The target is a DUF985 domain-containing protein, or possibly one domain of it. Its site combines nonpolar side chains, a threonine-bearing loop and scattered acidic residues, and faces the third and fourth helices and the tail of an 84-residue minibinder.

Target sequence: MKRITADEIIKALDLIPLTTEGGFFRQTWRDEYGTVIYYLITPESWSSLHRLTIAETWHFYAGDPLKQLQIFPDGRTERVEFSTELLNGQRPQLICPADVWQATRLAEGGEWALTGTTMAPGYTEDCIEFTDPEELAGAFPQHMELIKEFS

Starting binder: RRKRSLRELESDDDVSIPDILDVYEEGASERDVGRLMQKYRRRYGNKLPRREIKRGQAEVTRAIRRKRRRDGYDDDDDDMDYFR

Computed backbone of the complex, before any changes:
């Protein structure tokens, strides 16, 4: 029996393209305290470079490893791979702090990754900022190759 | 304007919202739409006014909802699922 495909996951979980950022999502919870979504990443559609004013916690549910770029306001930079592969030193939970530029893609060779994300307080259109990767590289030229990797 | 096929759009960096809507209505998958939206954002995300970008993004999302309803899905109560 073949591994479930990204298309089958999209249908099973009723996901749609996240037209603003990339990937495929569905909000599963919203109240006065926060929001939760399913979030699927494929090789051709991923969490494009953006910044949130609220911290976002990523929960890895299934699939191939992800890599996340985090660029902090002071220029400190993290490149973190995460998945369920605990014996490889990877963890299925990753927090992106508020005001950190972030992008998340499949590690090389991956077919899909299914996650959820939690924001508390919840996501609003006011909390997100997108940027031109070239403009960000201009602000952090020491990270140009990393920014390119995730663009 | 001439409607371009999915294949033509995949080989071109210049993909517009009308292009994406046309191929979606003609049978392109939602994965295809996601891929084309990535191209659109890459090319136009910093070149057009933010209101125009957001309007186009919302238009694609609405088209997906309409097609899912036409295809017989009983998902009217899933409207909130299109908000991040």
């Amino acid at each position: 029996m073949k591994r479930i495909t990204a298309d089958e996951i999209i249908k099973a979980l009723d996901l749609i393209p996240l037209t603003t950022e990339g990937g495929f999502f569905r909000q599963t919870w919203r109240d006065e305290y926060g929001t939760v979504i399913y979030y699927l990443i494929t090789p051709e559609s991923w969490s494009s470079l953006h910044r949130l004013t609220i911290a976002e916690t990523w929960h890895f549910y299934a699939g191939d490893p992800l890599k996340q770029l985090q660029i902090f306001p002071d220029g400190r930079t993290e490149r973190v791979e995460f998945s369920t592969e605990l014996l490889n030193g990877q963890r299925p939970q990753l927090i992106c702090p508020a005001d950190v530029w972030q992008a998340t893609r499949l590690a090389e060779g991956g077919e899909w990754a299914l996650t959820g994300t939690t924001m508390a307080p919840g996501y609003t259109e006011d909390c997100i900022e997108f940027t031109d990767p070239e403009e960000l590289a201009g602000a952090f030229p020491q990270h140009m190759e990393l920014i390119k990797e995730f663009s | 304007r001439r409607k371009r096929s999915l294949r033509e759009l995949e080989s071109d960096d210049d993909v517009s919202i009308p292009d994406i809507l046309d191929v979606y209505e003609e049978g392109a998958s939602e994965r295809d739409v996601g891929r084309l939206m990535q191209k659109y954002r890459r090319r136009y995300g910093n070149k057009l006014p933010r209101r125009e970008i957001k309007r186009g993004q919302a238009e694609v999302t609405r088209a997906i909802r309409r097609k899912r309803r036409r295809d017989g899905y009983d998902d009217d109560d899933d409207d909130m699922d299109y908000f991040r």

All structures and outcomes here are computed, and real binding may differ. Each mutant carries substitutions in the binder and is compared with the incumbent, the best design so far.

Following R31S, the complex shows greatly impaired predicted binding. In the binder's third helix, R31 lies against target A6, D7, I10 and F24 and forms salt bridges with D7 and E44. Serine keeps no steady contact, which suggests that this mixed patch suits arginine's long stem and charged tip.

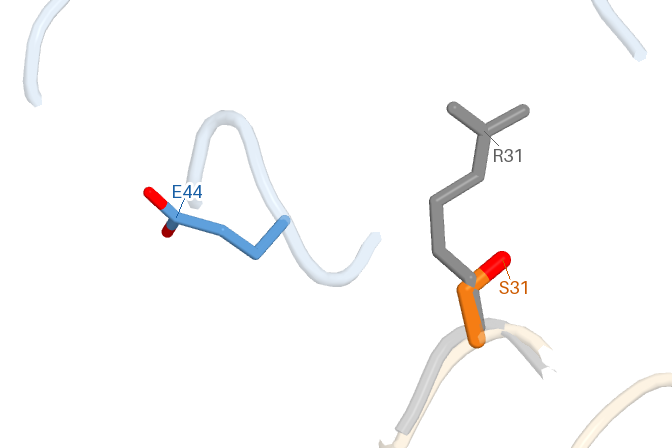
R31S near target E44, with the old side chain in gray, the new in orange and target residues in blue. Throughout, dashed lines are the polar contacts of just the one model drawn; a bond that most other predictions lack is treated as absent in the text.

With R68Y introduced, predicted affinity holds roughly steady. The fourth-helix arginine pairs with target D14 and hydrogen-bonds to the L15 backbone, whereas tyrosine rests on target F24 in a shifted pose. New packing may offset the lost polar bonds, but the starting design remains the incumbent.

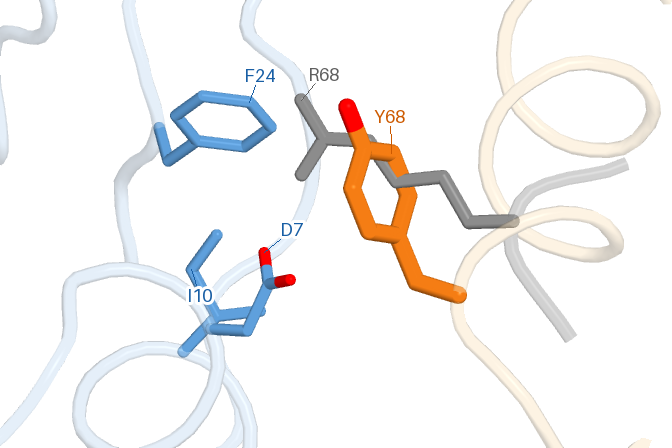
R68Y with target D7, I10 and F24, the old binder overlaid on the new pose.

R35Y renders the binder far less potent in the prediction. Both side chains pack on target E44 from the third helix, so the local contacts do little to explain the drop. Losing a positive charge beside an acid may matter, as may the loss of a hydrogen bond between binder Q57 and target T19.

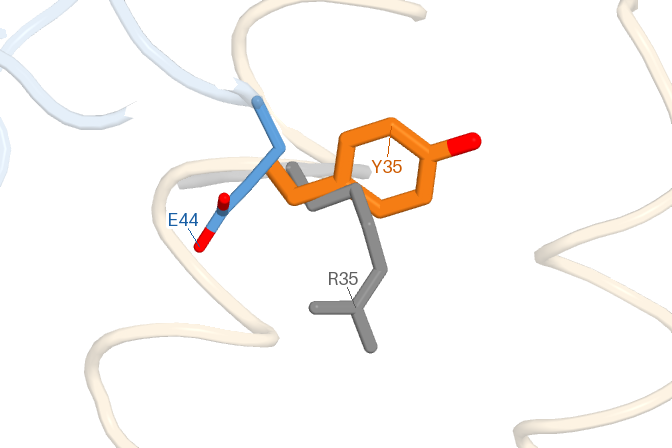
R35Y beside target E44.

R84E yields a binder expected to grip less firmly than the incumbent. The terminal arginine packs on target L18, F25 and Y123, forms salt bridges with E21 and E56, and bonds to Q27 through its own backbone. Glutamate holds none of these contacts, plausibly because the target's acids repel it.

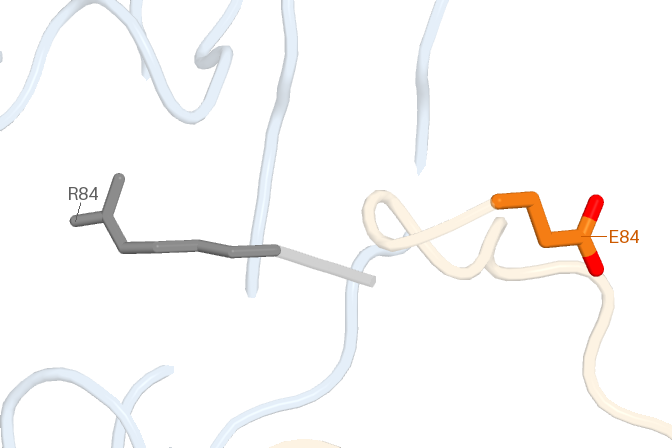
R84E, with the old binder overlaid on the new pose and no target residue near enough to draw.

For R41L, predicted binding deteriorates sharply. From the third helix, R41 lies along target T19, T20 and E21 and hydrogen-bonds to the backbone of T19 and E21. Leucine cannot make those side-chain bonds and touches only E21. Binder R31 and Q38 also lose contacts, so the cost may extend beyond this position.

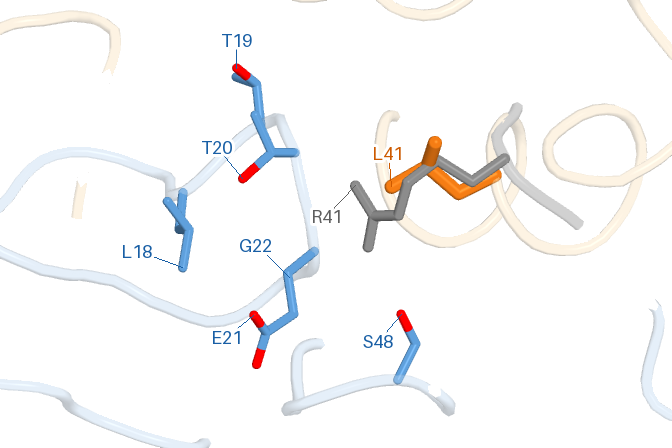
R41L with target L18 through G22 and S48.

Following R31S and R62E together, modelled binding is severely impaired. No reliable pose emerges, so the new contacts cannot be read. Binder R62, in the fourth helix, has no steady target contact to lose, and R31S is already very costly alone, leaving the effect of R62E unknown.

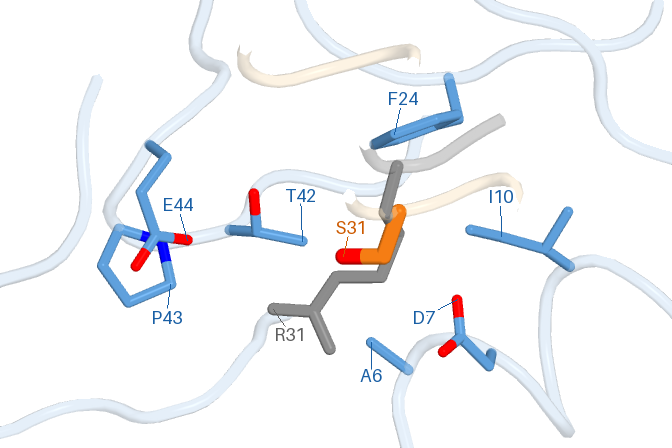
R31S with target A6, D7, I10, F24, T42, P43 and E44.

With R31S and G45I introduced, predicted affinity falls steeply. Serine now hydrogen-bonds to target D7, and isoleucine reaches target F130 from a third-helix position where glycine has no steady contact. These gains apparently cannot replace the arginine's packing and salt bridges, and binder R41 and Q57 also lose bonds to the target's threonine loop.

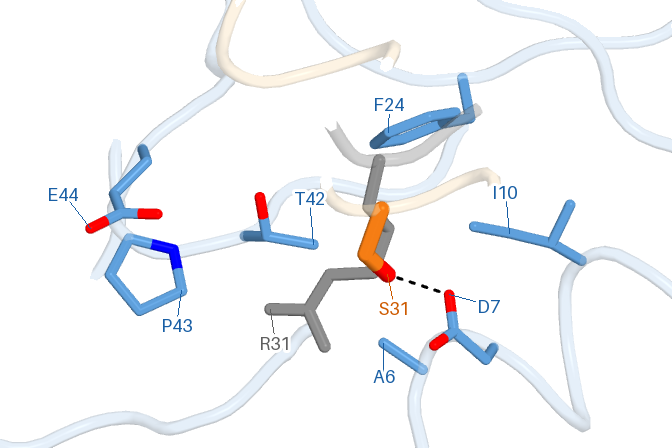
R31S, from the mutant also carrying G45I, with target A6, D7, I10, F24 and T42 through E44.

Q57M makes the binder much less potent in the model. Methionine preserves this fourth-helix residue's packing on target T19 and T20, but both kinds of hydrogen bond to T19 disappear, as does the bond from binder R41 to the target E21 backbone. In this setting, packing alone seems a poor replacement for the polar network.

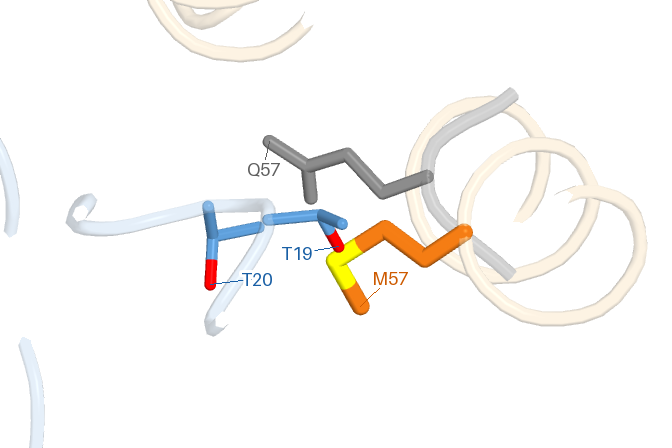
Q57M with target T19 and T20.

N46L with Q57E gives a binder predicted to hold the target less firmly. In the loop between the helices, leucine extends the asparagine's contact with target D132 to F130 and T131. Glutamate still packs on target T19 and T20 but loses the hydrogen bonds, consistent with its lack of an amide donor. The two effects cannot be separated.

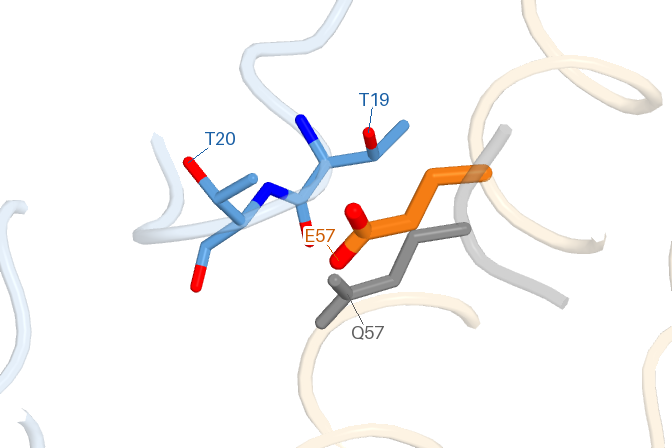
Q57E with target T19 and T20.

For E30D, computed binding persists essentially unchanged. Shortening this third-helix acid trades a contact with target P17 for one with I10. Neither acid forms a salt bridge, so the exchange appears to be of one modest contact for another. The starting design is still the incumbent.

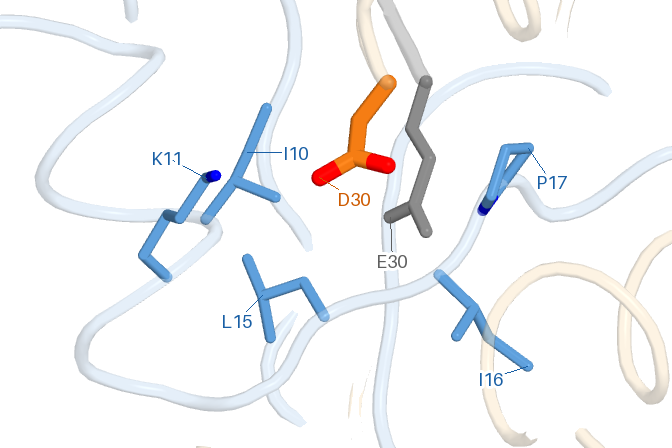
E30D with target I10, K11, L15, I16 and P17.

Following G45I and D78E, the complex shows improved predicted binding, and this mutant becomes the incumbent. Isoleucine packs on target T20 and F130, supplying nonpolar surface that glycine lacks, while neither acid at tail position 78 makes steady contact. Binder R41 moves its hydrogen bonds to the backbone of target T20 and L49. The isoleucine is the likelier contributor, though no mutant isolates it.

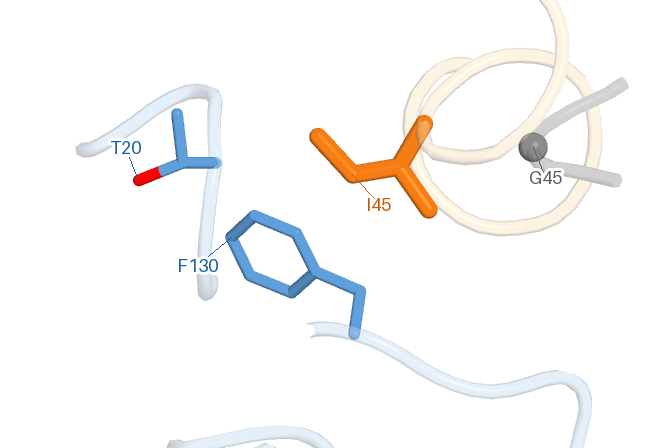
G45I with target T20 and F130.

With R41G and Q57L introduced, expected affinity stays about level, and the pair is not retained. Glycine only grazes target T19 and T20, while leucine keeps the packing on T19 without glutamine's hydrogen bonds. New contacts from binder M37 to target P17, and from binder Q38 to target E21, may compensate. Given the earlier losses at both positions, their requirements seem to depend on the surrounding residues.

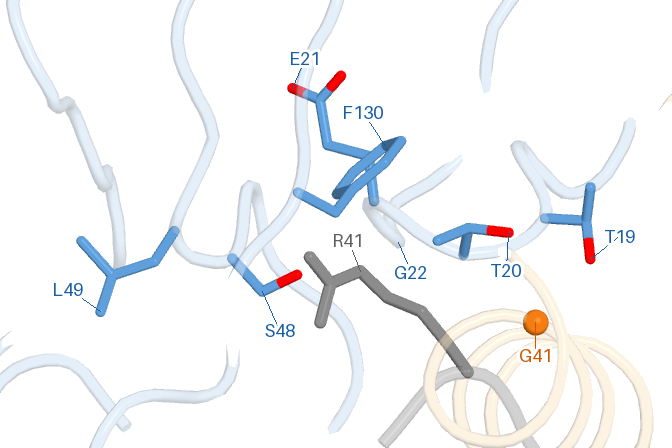
R41G with target T19 through G22, S48, L49 and F130.

M37R leaves the binder far less potent by prediction. The third-helix methionine packs on target T19, but the arginine mutant has no dependable pose. A charged group may be hard to accommodate there, although no contacts are available to confirm this.

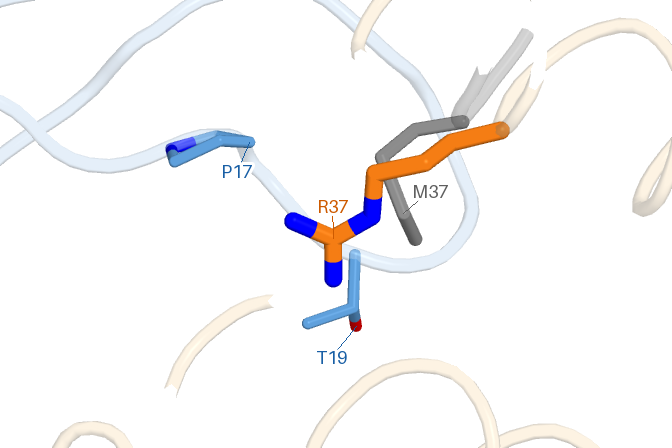
M37R with target P17 and T19.

E30Y yields a binder predicted to grip more firmly, and it becomes the incumbent. Where glutamate only brushes target I10, L15, P17 and F24, tyrosine packs against all four and I16. A broad ring probably covers this nonpolar patch better than either acid can. Neighbouring binder R31 regains contacts with target D7 and F24, while binder I45 shifts from target T20 and F130 toward D132.

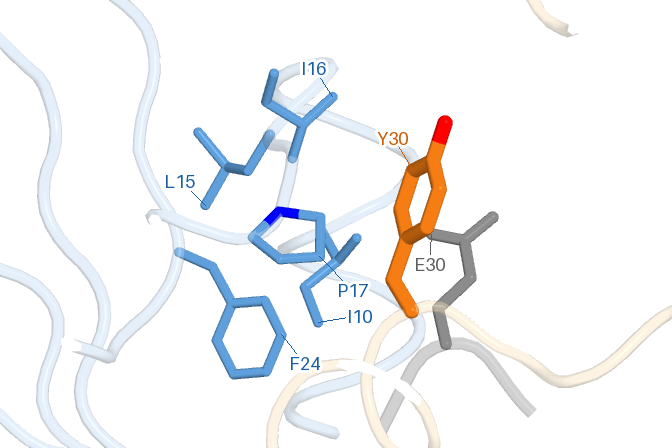
E30Y with target I10, L15, I16, P17 and F24.

For R42Y with R84Y, modelled binding is about the same, and the incumbent stays. In the third helix, Y42 keeps the arginine's contact with target W46 and adds P133 and S151. Y84 has no steady contact, but R84 only skims target R30 and Y123 in this incumbent, so there is probably little to lose. The wider packing brings no net gain.

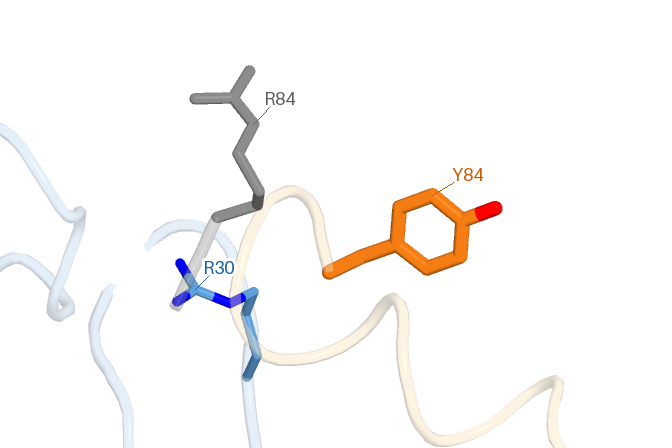
R84Y near target R30, the old binder overlaid on the new pose.

Following F83L, predicted binding is largely unchanged, and the substitution is not kept. In the tail, phenylalanine packs on target Y123 and E125, whereas leucine touches T20 and E125 and bonds to E125 through its own backbone. The tail seems able to settle in comparable arrangements.

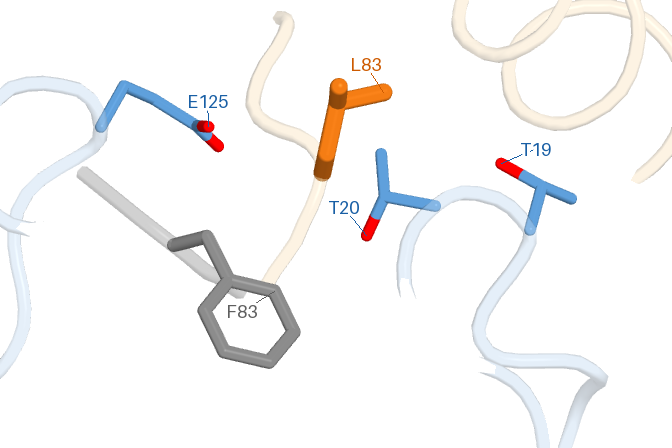
F83L with target T19, T20 and E125, the old binder overlaid on the new pose.

The best design overall carries E30Y, G45I and D78E. It is predicted to bind far better than the starting design, with a confidently modelled interface.

Final binder: RRKRSLRELESDDDVSIPDILDVYEEGASYRDVGRLMQKYRRRYINKLPRREIKRGQAEVTRAIRRKRRRDGYDDDDEDMDYFR

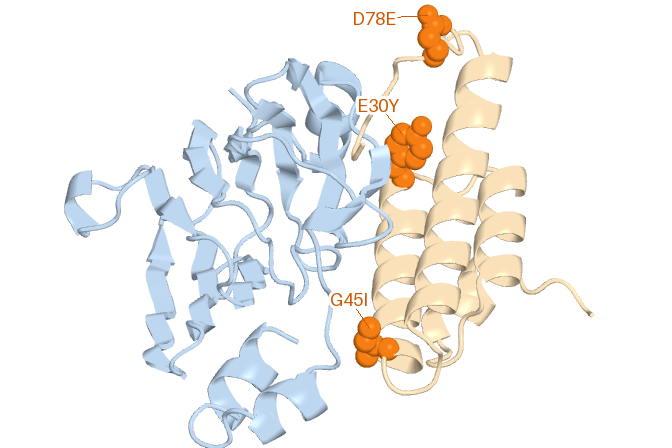
The final complex, with the target in pale blue, the binder in pale orange and side chains that differ from the start as orange spheres.

For this target, the predictions favor an interface carried by the binder's third helix. Position 30 is best served by an aromatic ring over target I10, L15, I16, P17 and F24, and position 31 by an arginine bridging target D7 and E44. They also favor arginine at 35 beside target E44, methionine at 37 on target T19 and, less certainly, isoleucine at 45 near target T131 and D132. Binder Q38 bonds to target W46 and S48 throughout much of the series, though it is never substituted.

Along the target's threonine loop, the safest choice is to keep binder R41 and Q57, although replacing both is tolerated in one context. Binder positions 42, 68 and 83 appear more permissive. The predictions argue against serine at 31, tyrosine at 35, arginine at 37, lone changes to leucine at 41 or methionine at 57, and glutamate at 84, where the tail can approach the target's acids.